Antibody variants against a Paenibacillus DUF5348 domain-containing protein

Target sequence: MKSQIQVELEKLLPQIKRVTNMIKDAEEDWPAHFDRTNPDDLYLRIMFYQIQGKLDDVRRAIRSMVAPVLKEGVLFKRQNGRYELQDGTYFTSGESIEYLLEEPGEDSRWVSSRIEHNGEDYYLFGRMELPLQGLRVRIKDIPLWD

Starting antibody Fv: VH: QVQLQESGPGLVKPSETLSLTCTVSGFSVSSGDSHWVRQAPGKGLEWLGVIYDTGETEYNTPFTSRLTISVDTSKNQFSLKLSSVTAADTAVYYCARNFRNVLAHWGQGTLVTVSS VL: EIVLTQSPDFQSVTPKEKVTITCRASQSVYDLLHWYQQKPDQSPKLLIKHATTLASGIPSRFSGSGSGTDFTLTINSLEAEDAATYYCQQSESTLWTFGQGTKLEIK

Predicted structure:
Amino acid sequence: MKSQIQVELEKLLPQIKRVTNMIKDAEEDWPAHFDRTNPDDLYLRIMFYQIQGKLDDVRRAIRSMVAPVLKEGVLFKRQNGRYELQDGTYFTSGESIEYLLEEPGEDSRWVSSRIEHNGEDYYLFGRMELPLQGLRVRIKDIPLWD
Amino acid sequence: QVQLQESGPGLVKPSETLSLTCTVSGFSVSSGDSHWVRQAPGKGLEWLGVIYDTGETEYNTPFTSRLTISVDTSKNQFSLKLSSVTAADTAVYYCARNFRNVLAHWGQGTLVTVSS
Amino acid sequence: EIVLTQSPDFQSVTPKEKVTITCRASQSVYDLLHWYQQKPDQSPKLLIKHATTLASGIPSRFSGSGSGTDFTLTINSLEAEDAATYYCQQSESTLWTFGQGTKLEIK
Repeated sequence: MKSQIQVELEKLLPQIKRVTNMIKDAEEDWPAHFDRTNPDDLYLRIMFYQIQGKLDDVRRAIRSMVAPVLKEGVLFKRQNGRYELQDGTYFTSGESIEYLLEEPGEDSRWVSSRIEHNGEDYYLFGRMELPLQGLRVRIKDIPLWD
Repeated sequence: QVQLQESGPGLVKPSETLSLTCTVSGFSVSSGDSHWVRQAPGKGLEWLGVIYDTGETEYNTPFTSRLTISVDTSKNQFSLKLSSVTAADTAVYYCARNFRNVLAHWGQGTLVTVSS
Repeated sequence: EIVLTQSPDFQSVTPKEKVTITCRASQSVYDLLHWYQQKPDQSPKLLIKHATTLASGIPSRFSGSGSGTDFTLTINSLEAEDAATYYCQQSESTLWTFGQGTKLEIK
């Protein structure tokens, strides 16, 4: 079942890309495609733009899920304030990262996230309370702009 | 969609300061690290230094006394200043941005000639 | 400072042949060794990252291998557009370094 779901999700990627490109093309020359005096046309323009954003998020999530793992290791903080793996791989703001979440009484699981910096220290987006020191993480081969 | 463009004077007199700016588009200069690399005519690539997302810098050993790299987040730019230049500093200067510890995005390069 | 030594410095090659370029580090860089291609009058382009991983948009005829101190870039069936200078680069140290370069020309 899980492998079948993955395959079906991957099949959506070309279709999502085609539709989001169609929306981007229509928005670029929107006066040719939408009548500014028609409230239904302006509604469609706004909705297409919003849907495009959600479809791009779905596409990125699918690509992140299927991407191969490049490295896995435990983070440690250097004296310069950066967090590294033992081989010198380091992380900067905005980089995607997956971490192993271990909570008492819960099964351990990998969680997709990203590293940010708040001016004082690095943190996981949405989980500023989780210490990075000693955290088991992995990085995946995900194109920066695709 | 990530683009880098170097700008600055193409001719600098000896003993003066070489000053270049890299304009970043398609990505925030605050997210990631910004590097400068140069290449003397007919020679190989030489890494000059980096400014990290934190504002901290690391410079290649021969340049520690002459090189300053800085960032201007309001303009989405980062800059290079190299003081006390000589003819040996004549090179094509590239700005570059790293992702996952590699220089994934490079500018087109700008030739800077140091001559009287 | 980690010194990267490439071999050969220069090679004249025939299309369709297999080409191998080596890079040796003066100390272990683990897999933090990367390859760049630079065509005349162009900026360098990322080719191989983390020793073995092909960068986005790079043809599958390019491959990388090695870890530690000895690394290899391979072009399995050379095409005319592959005439360029190739550089290895390490990012293990806070002081990044490039190899001296390997120039490939087409016969």

The site on this DUF5348 protein spans strands and loops. It includes a target loop carrying Asp87, Gly88, Tyr90, Thr92 and Ser93, strand residues such as Leu70, Glu95 and Tyr122, and the stretch from Ile139 to Trp145. Numbering runs sequentially along each chain and follows no antibody scheme.

All structures and changes in binding here come from computation, not measurement. Each variant is compared with the parent, the best design up to that point.

1. Which way does binding move with light-chain L32W, in CDR-L1? The starting antibody cannot be placed reliably on the target, so the contacts of Leu32 are unknown. Predicted binding deteriorates, and leucine stays. The placement is still uncertain with the bulkier tryptophan, leaving no structural explanation.

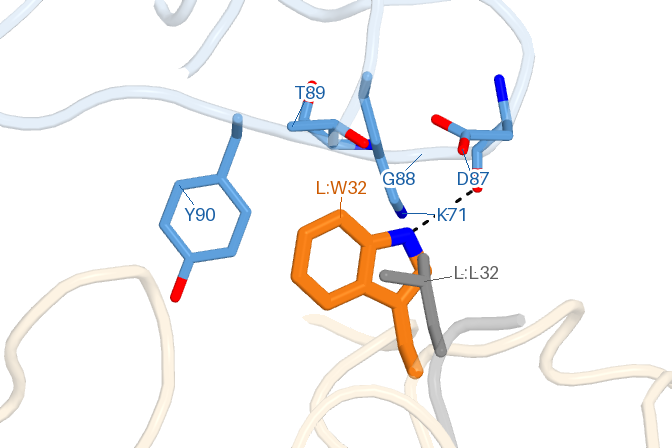
Light-chain L32W, with the old side chain in gray, the new one in orange, and target Lys71, Asp87, Gly88, Thr89 and Tyr90 in blue. The close-ups each come from a single predicted structure, whose polar contacts are dashed; the discussion ignores those that don't recur across predictions.

2. Is heavy-chain D33V, which replaces a CDR-H1 acid of unknown contacts with a small hydrophobic residue, better, worse or a tie? It is predicted to be worse, and aspartate stays. No dependable model of the complex emerges to show why.

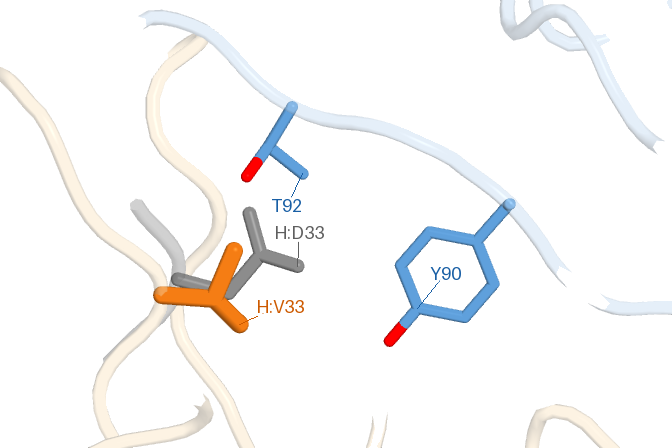
Heavy-chain D33V with target Tyr90 and Thr92.

3. How does light-chain Y30E affect affinity? It puts an acid in place of a CDR-L1 aromatic ring whose partners are undetermined. There is no discernible effect on predicted affinity. The binding geometry remains unresolved, and the parent keeps its tyrosine.

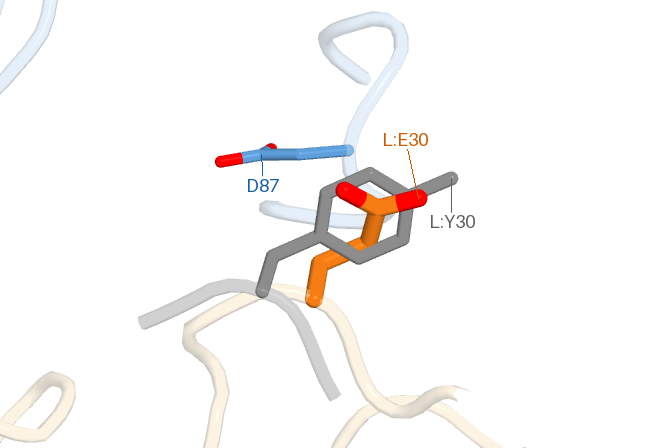
Light-chain Y30E with target Asp87.

4. Does binding rise or fall with light-chain L32Q, which trades the still unplaced leucine for a polar amide? Computed binding falls, and the swap is dropped. Neither model is reliable enough to supply a reason.

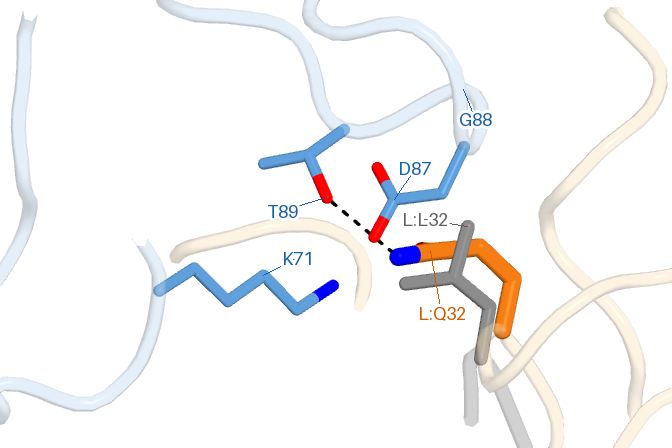
Light-chain L32Q with target Lys71, Asp87, Gly88 and Thr89.

5. How does heavy-chain N101I, in CDR-H3, compare with the parent? A branched hydrocarbon replaces an amide whose contacts cannot be assigned. The prediction is worse, so asparagine stays. What isoleucine touches is equally unclear.

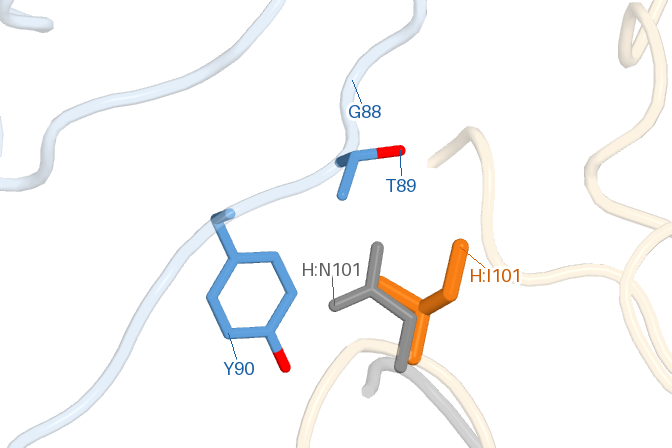
Heavy-chain N101I with target Gly88, Thr89 and Tyr90.

6. What does light-chain L32R do to affinity? The leucine, again without known partners, gives way to a long, positively charged side chain. Predicted affinity decreases, and the parent stands. This variant also lacks a trustworthy position on the target.

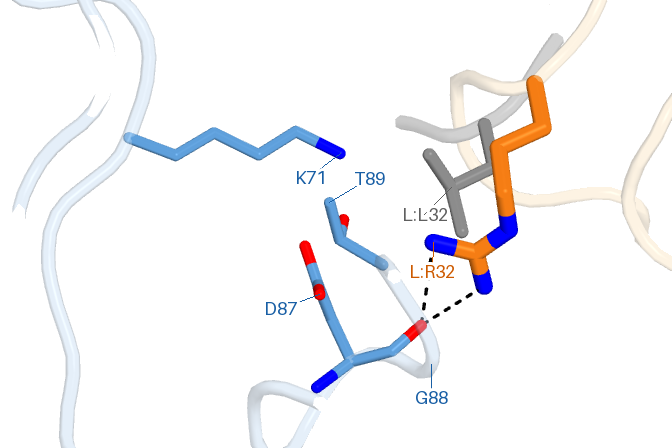
Light-chain L32R with target Lys71, Asp87, Gly88 and Thr89.

7. In which direction does heavy-chain F99H shift binding? Phe99 lies in CDR-H3, with no contacts that can be trusted. Predicted binding improves greatly, and this variant becomes the parent. The antibody now takes a credible position, with His99 resting against target Leu144. A smaller ring able to form hydrogen bonds may suit this spot better, though there is no reliable view of phenylalanine for comparison.

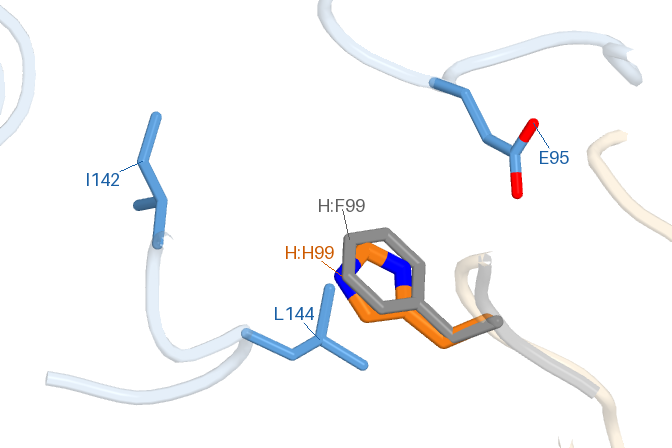
Heavy-chain F99H with target Glu95, Ile142 and Leu144.

8. Is heavy-chain D53F better, worse or level with the new parent? Asp53, in CDR-H2, lies against and hydrogen-bonds to target Thr92, Ser93 and Tyr122, and also bonds to the Ser93 backbone. The variant is predicted to be far worse and is set aside. Its placement becomes uncertain, plausibly because a bulky phenyl ring can supply none of those bonds.

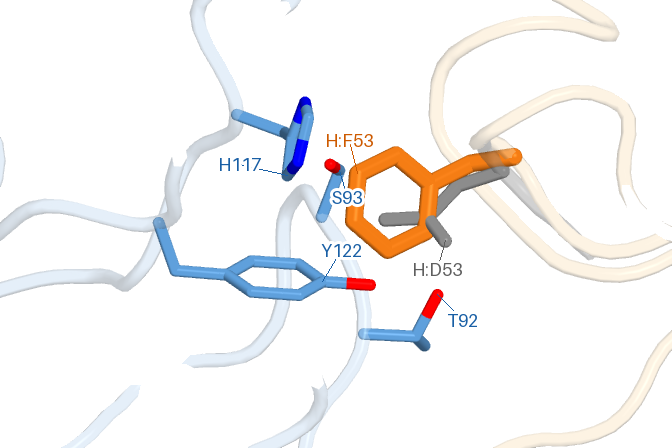
Heavy-chain D53F laid onto the parent's pose, with target Thr92, Ser93, His117 and Tyr122.

9. What is the effect of light-chain L32Q now that heavy-chain His99 is present? In this parent, Leu32 sits against target Gly88. Predicted affinity decreases sharply, and leucine stays. The complex can no longer be modelled with confidence. Since tryptophan and arginine also fare poorly in the starting antibody, a nonpolar side chain of moderate size probably fits best against the glycine.

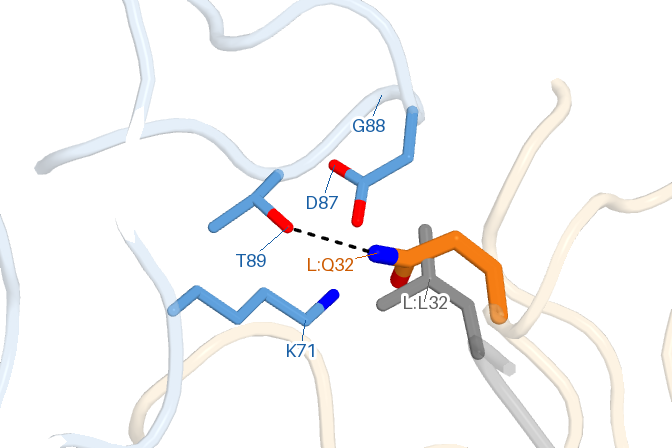
Light-chain L32Q with target Lys71, Asp87, Gly88 and Thr89.

10. Which way does binding go with light-chain E92L, in CDR-L3? Glu92 only grazes target Asp87. Modelled binding improves, and the swap joins heavy-chain F99H in the parent. Leu92 makes just glancing contact with target Asp87 and Gly88, so the gain may come more from removing a negative charge near another than from new packing.

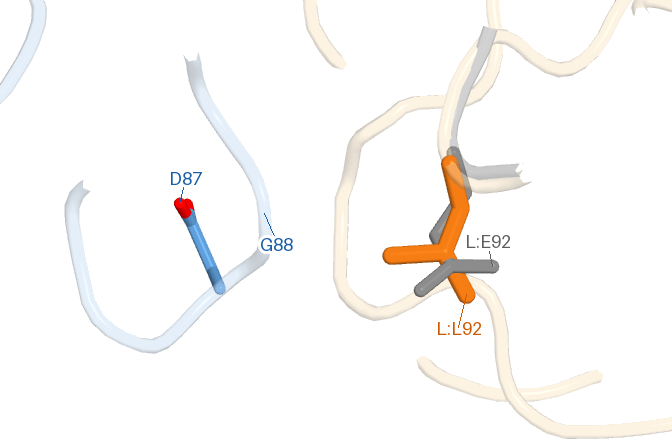
Light-chain E92L with target Asp87 and Gly88.

11. Does light-chain T53L beat, trail or tie the parent? Thr53, in CDR-L2, rests on target Leu70. The variant trails in the prediction, and threonine stays. Leu53 still meets target Leu70, but heavy-chain Gln1 loses contact with target Trp145, and heavy-chain Arg100 loses its hydrogen bond to the target Lys140 backbone. The larger side chain may nudge the antibody out of position.

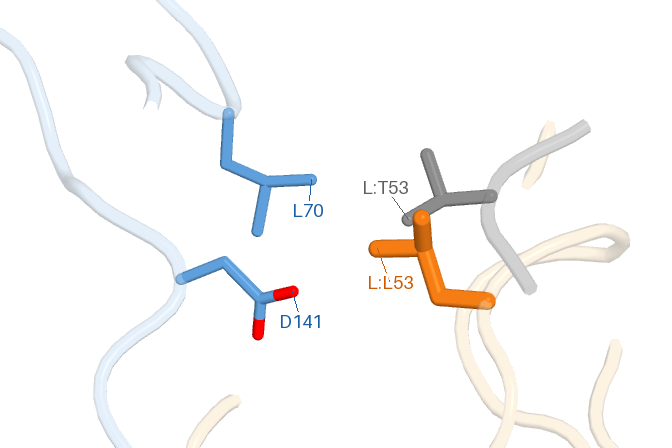
Light-chain T53L with target Leu70 and Asp141.

12. How does affinity respond to heavy-chain D53T? Asp53 hydrogen-bonds to target Thr92, Ser93 and Tyr122 and fits closely against the last two. Computed affinity drops steeply, and aspartate is retained. The variant has no dependable placement. With both a small polar residue and a large aromatic one falling short, this hydroxyl-rich patch seems to need the carboxylate.

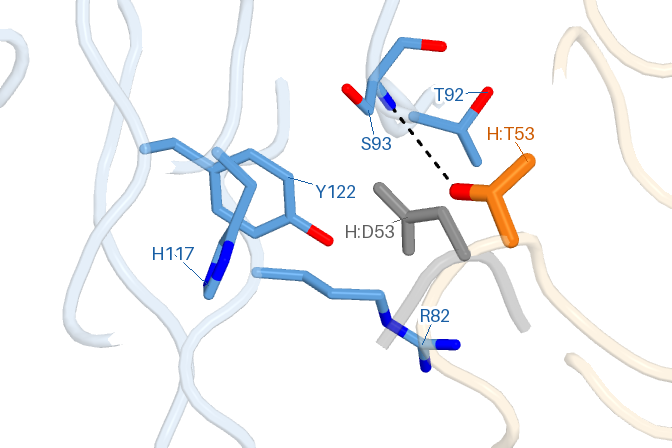
Heavy-chain D53T with target Arg82, Thr92, Ser93, His117 and Tyr122.

13. Does binding strengthen or weaken with heavy-chain N101S? Asn101 lies along target Thr89 and Tyr90 and hydrogen-bonds to the Tyr90 backbone. Predicted binding weakens greatly, so the parent is unchanged. Ser101 merely brushes Tyr90 and lacks that bond, while heavy-chain Gln1 parts from target Trp145. Serine is probably too short and the earlier isoleucine has no polar group, suggesting that both reach and hydrogen bonding matter.

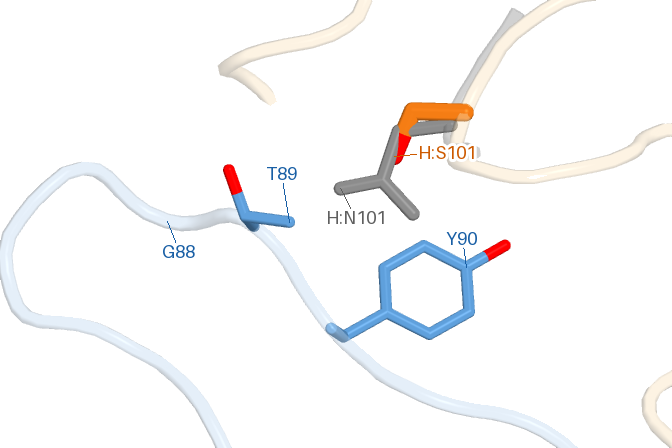
Heavy-chain N101S with target Gly88, Thr89 and Tyr90.

14. Is light-chain W96S better, worse or a tie? Trp96, in CDR-L3, leans on target Tyr90. The prediction is roughly a tie, and tryptophan stays. Ser96 makes no consistent target contact. Heavy-chain Asp33 and Tyr52 now meet target Tyr90, although Asp33 also comes near the like charge of target Glu95. Heavy-chain Asp33 and Asp53 both lose hydrogen bonds to target Thr92. The new packing may offset these costs.

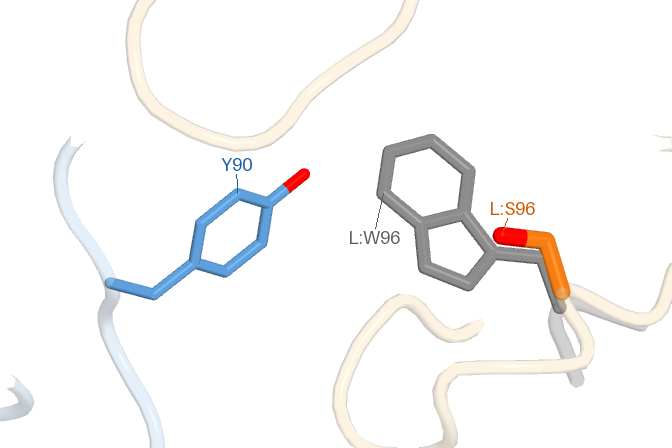
Light-chain W96S with target Tyr90.

15. What happens to affinity with heavy-chain R100Y, in CDR-H3? Arg100 touches target Ile139 and hydrogen-bonds to the target's Ser96 side chain and its Ser96 and Lys140 backbones. Its own backbone bonds to target Glu95. Predicted affinity increases, and the swap is kept. Tyr100 retains the Glu95 bond, the Ser96 backbone bond and the Ile139 contact, gives up the other bonds, and adds packing against Glu95. The heavy-chain Gly32 backbone also gains a hydrogen bond to target Ser93. A rigid ring may cover these strands better than flexible arginine does.

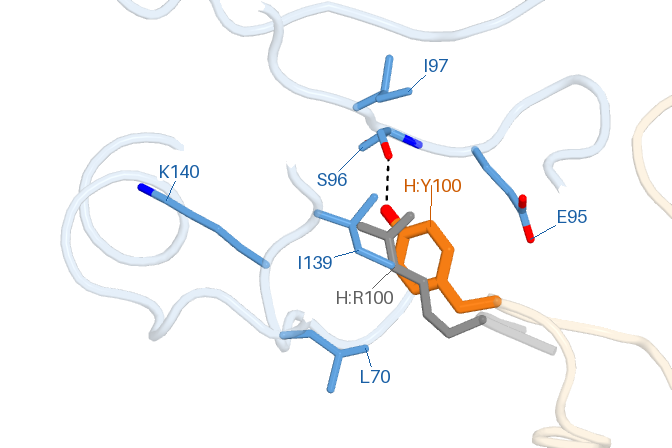
Heavy-chain R100Y with target Leu70, Glu95, Ser96, Ile97, Ile139 and Lys140.

The best design overall carries heavy-chain F99H and R100Y with light-chain E92L. It is predicted to bind far better than the starting antibody, and its interface is modelled with moderate confidence.

Final antibody Fv: VH: QVQLQESGPGLVKPSETLSLTCTVSGFSVSSGDSHWVRQAPGKGLEWLGVIYDTGETEYNTPFTSRLTISVDTSKNQFSLKLSSVTAADTAVYYCARNHYNVLAHWGQGTLVTVSS VL: EIVLTQSPDFQSVTPKEKVTITCRASQSVYDLLHWYQQKPDQSPKLLIKHATTLASGIPSRFSGSGSGTDFTLTINSLEAEDAATYYCQQSLSTLWTFGQGTKLEIK

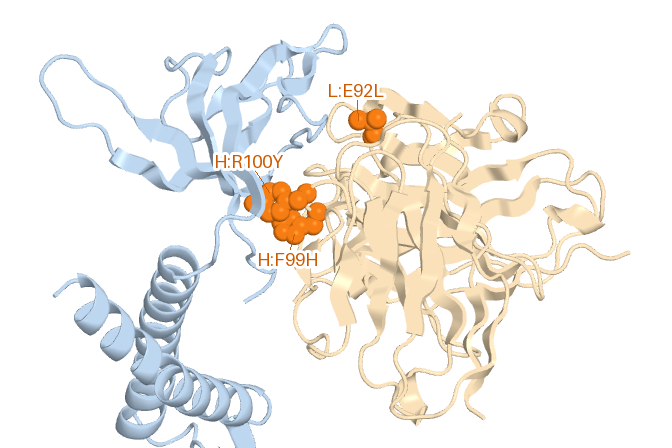
The whole final complex, with the target in pale blue, the antibody in pale orange and the side chains that differ from the start as orange spheres.

In heavy-chain CDR-H3, the predictions favor side chains that both pack and hydrogen-bond. In the final model, His99 meets target Leu144 and bonds to the target Ile142 backbone, Tyr100 covers target Glu95 and Ile139, and Asn101 reaches the target Tyr90 backbone. They also favor two heavy-chain aspartates. Asp53 bonds to target Thr92, Ser93 and Tyr122 and forms a salt bridge with target Arg82, while Asp33 bonds to target Tyr90 and Thr92.

On the light chain, the predictions favor Leu32 against target Gly88, an uncharged leucine at position 92 near target Asp87, and the compact Thr53 beside target Leu70. Light-chain Asp31 and Lys49 form modelled salt bridges with target Lys71 and Asp141, respectively, though no variant tests them. Light-chain positions 30 and 96 each tolerate the one swap tried.

The predictions argue against giving up the polar groups or the reach of heavy-chain Asp33, Asp53 and Asn101. On the light chain, they disfavor bulky or polar residues at position 32, a larger hydrophobic residue at 53 and an acid at 92.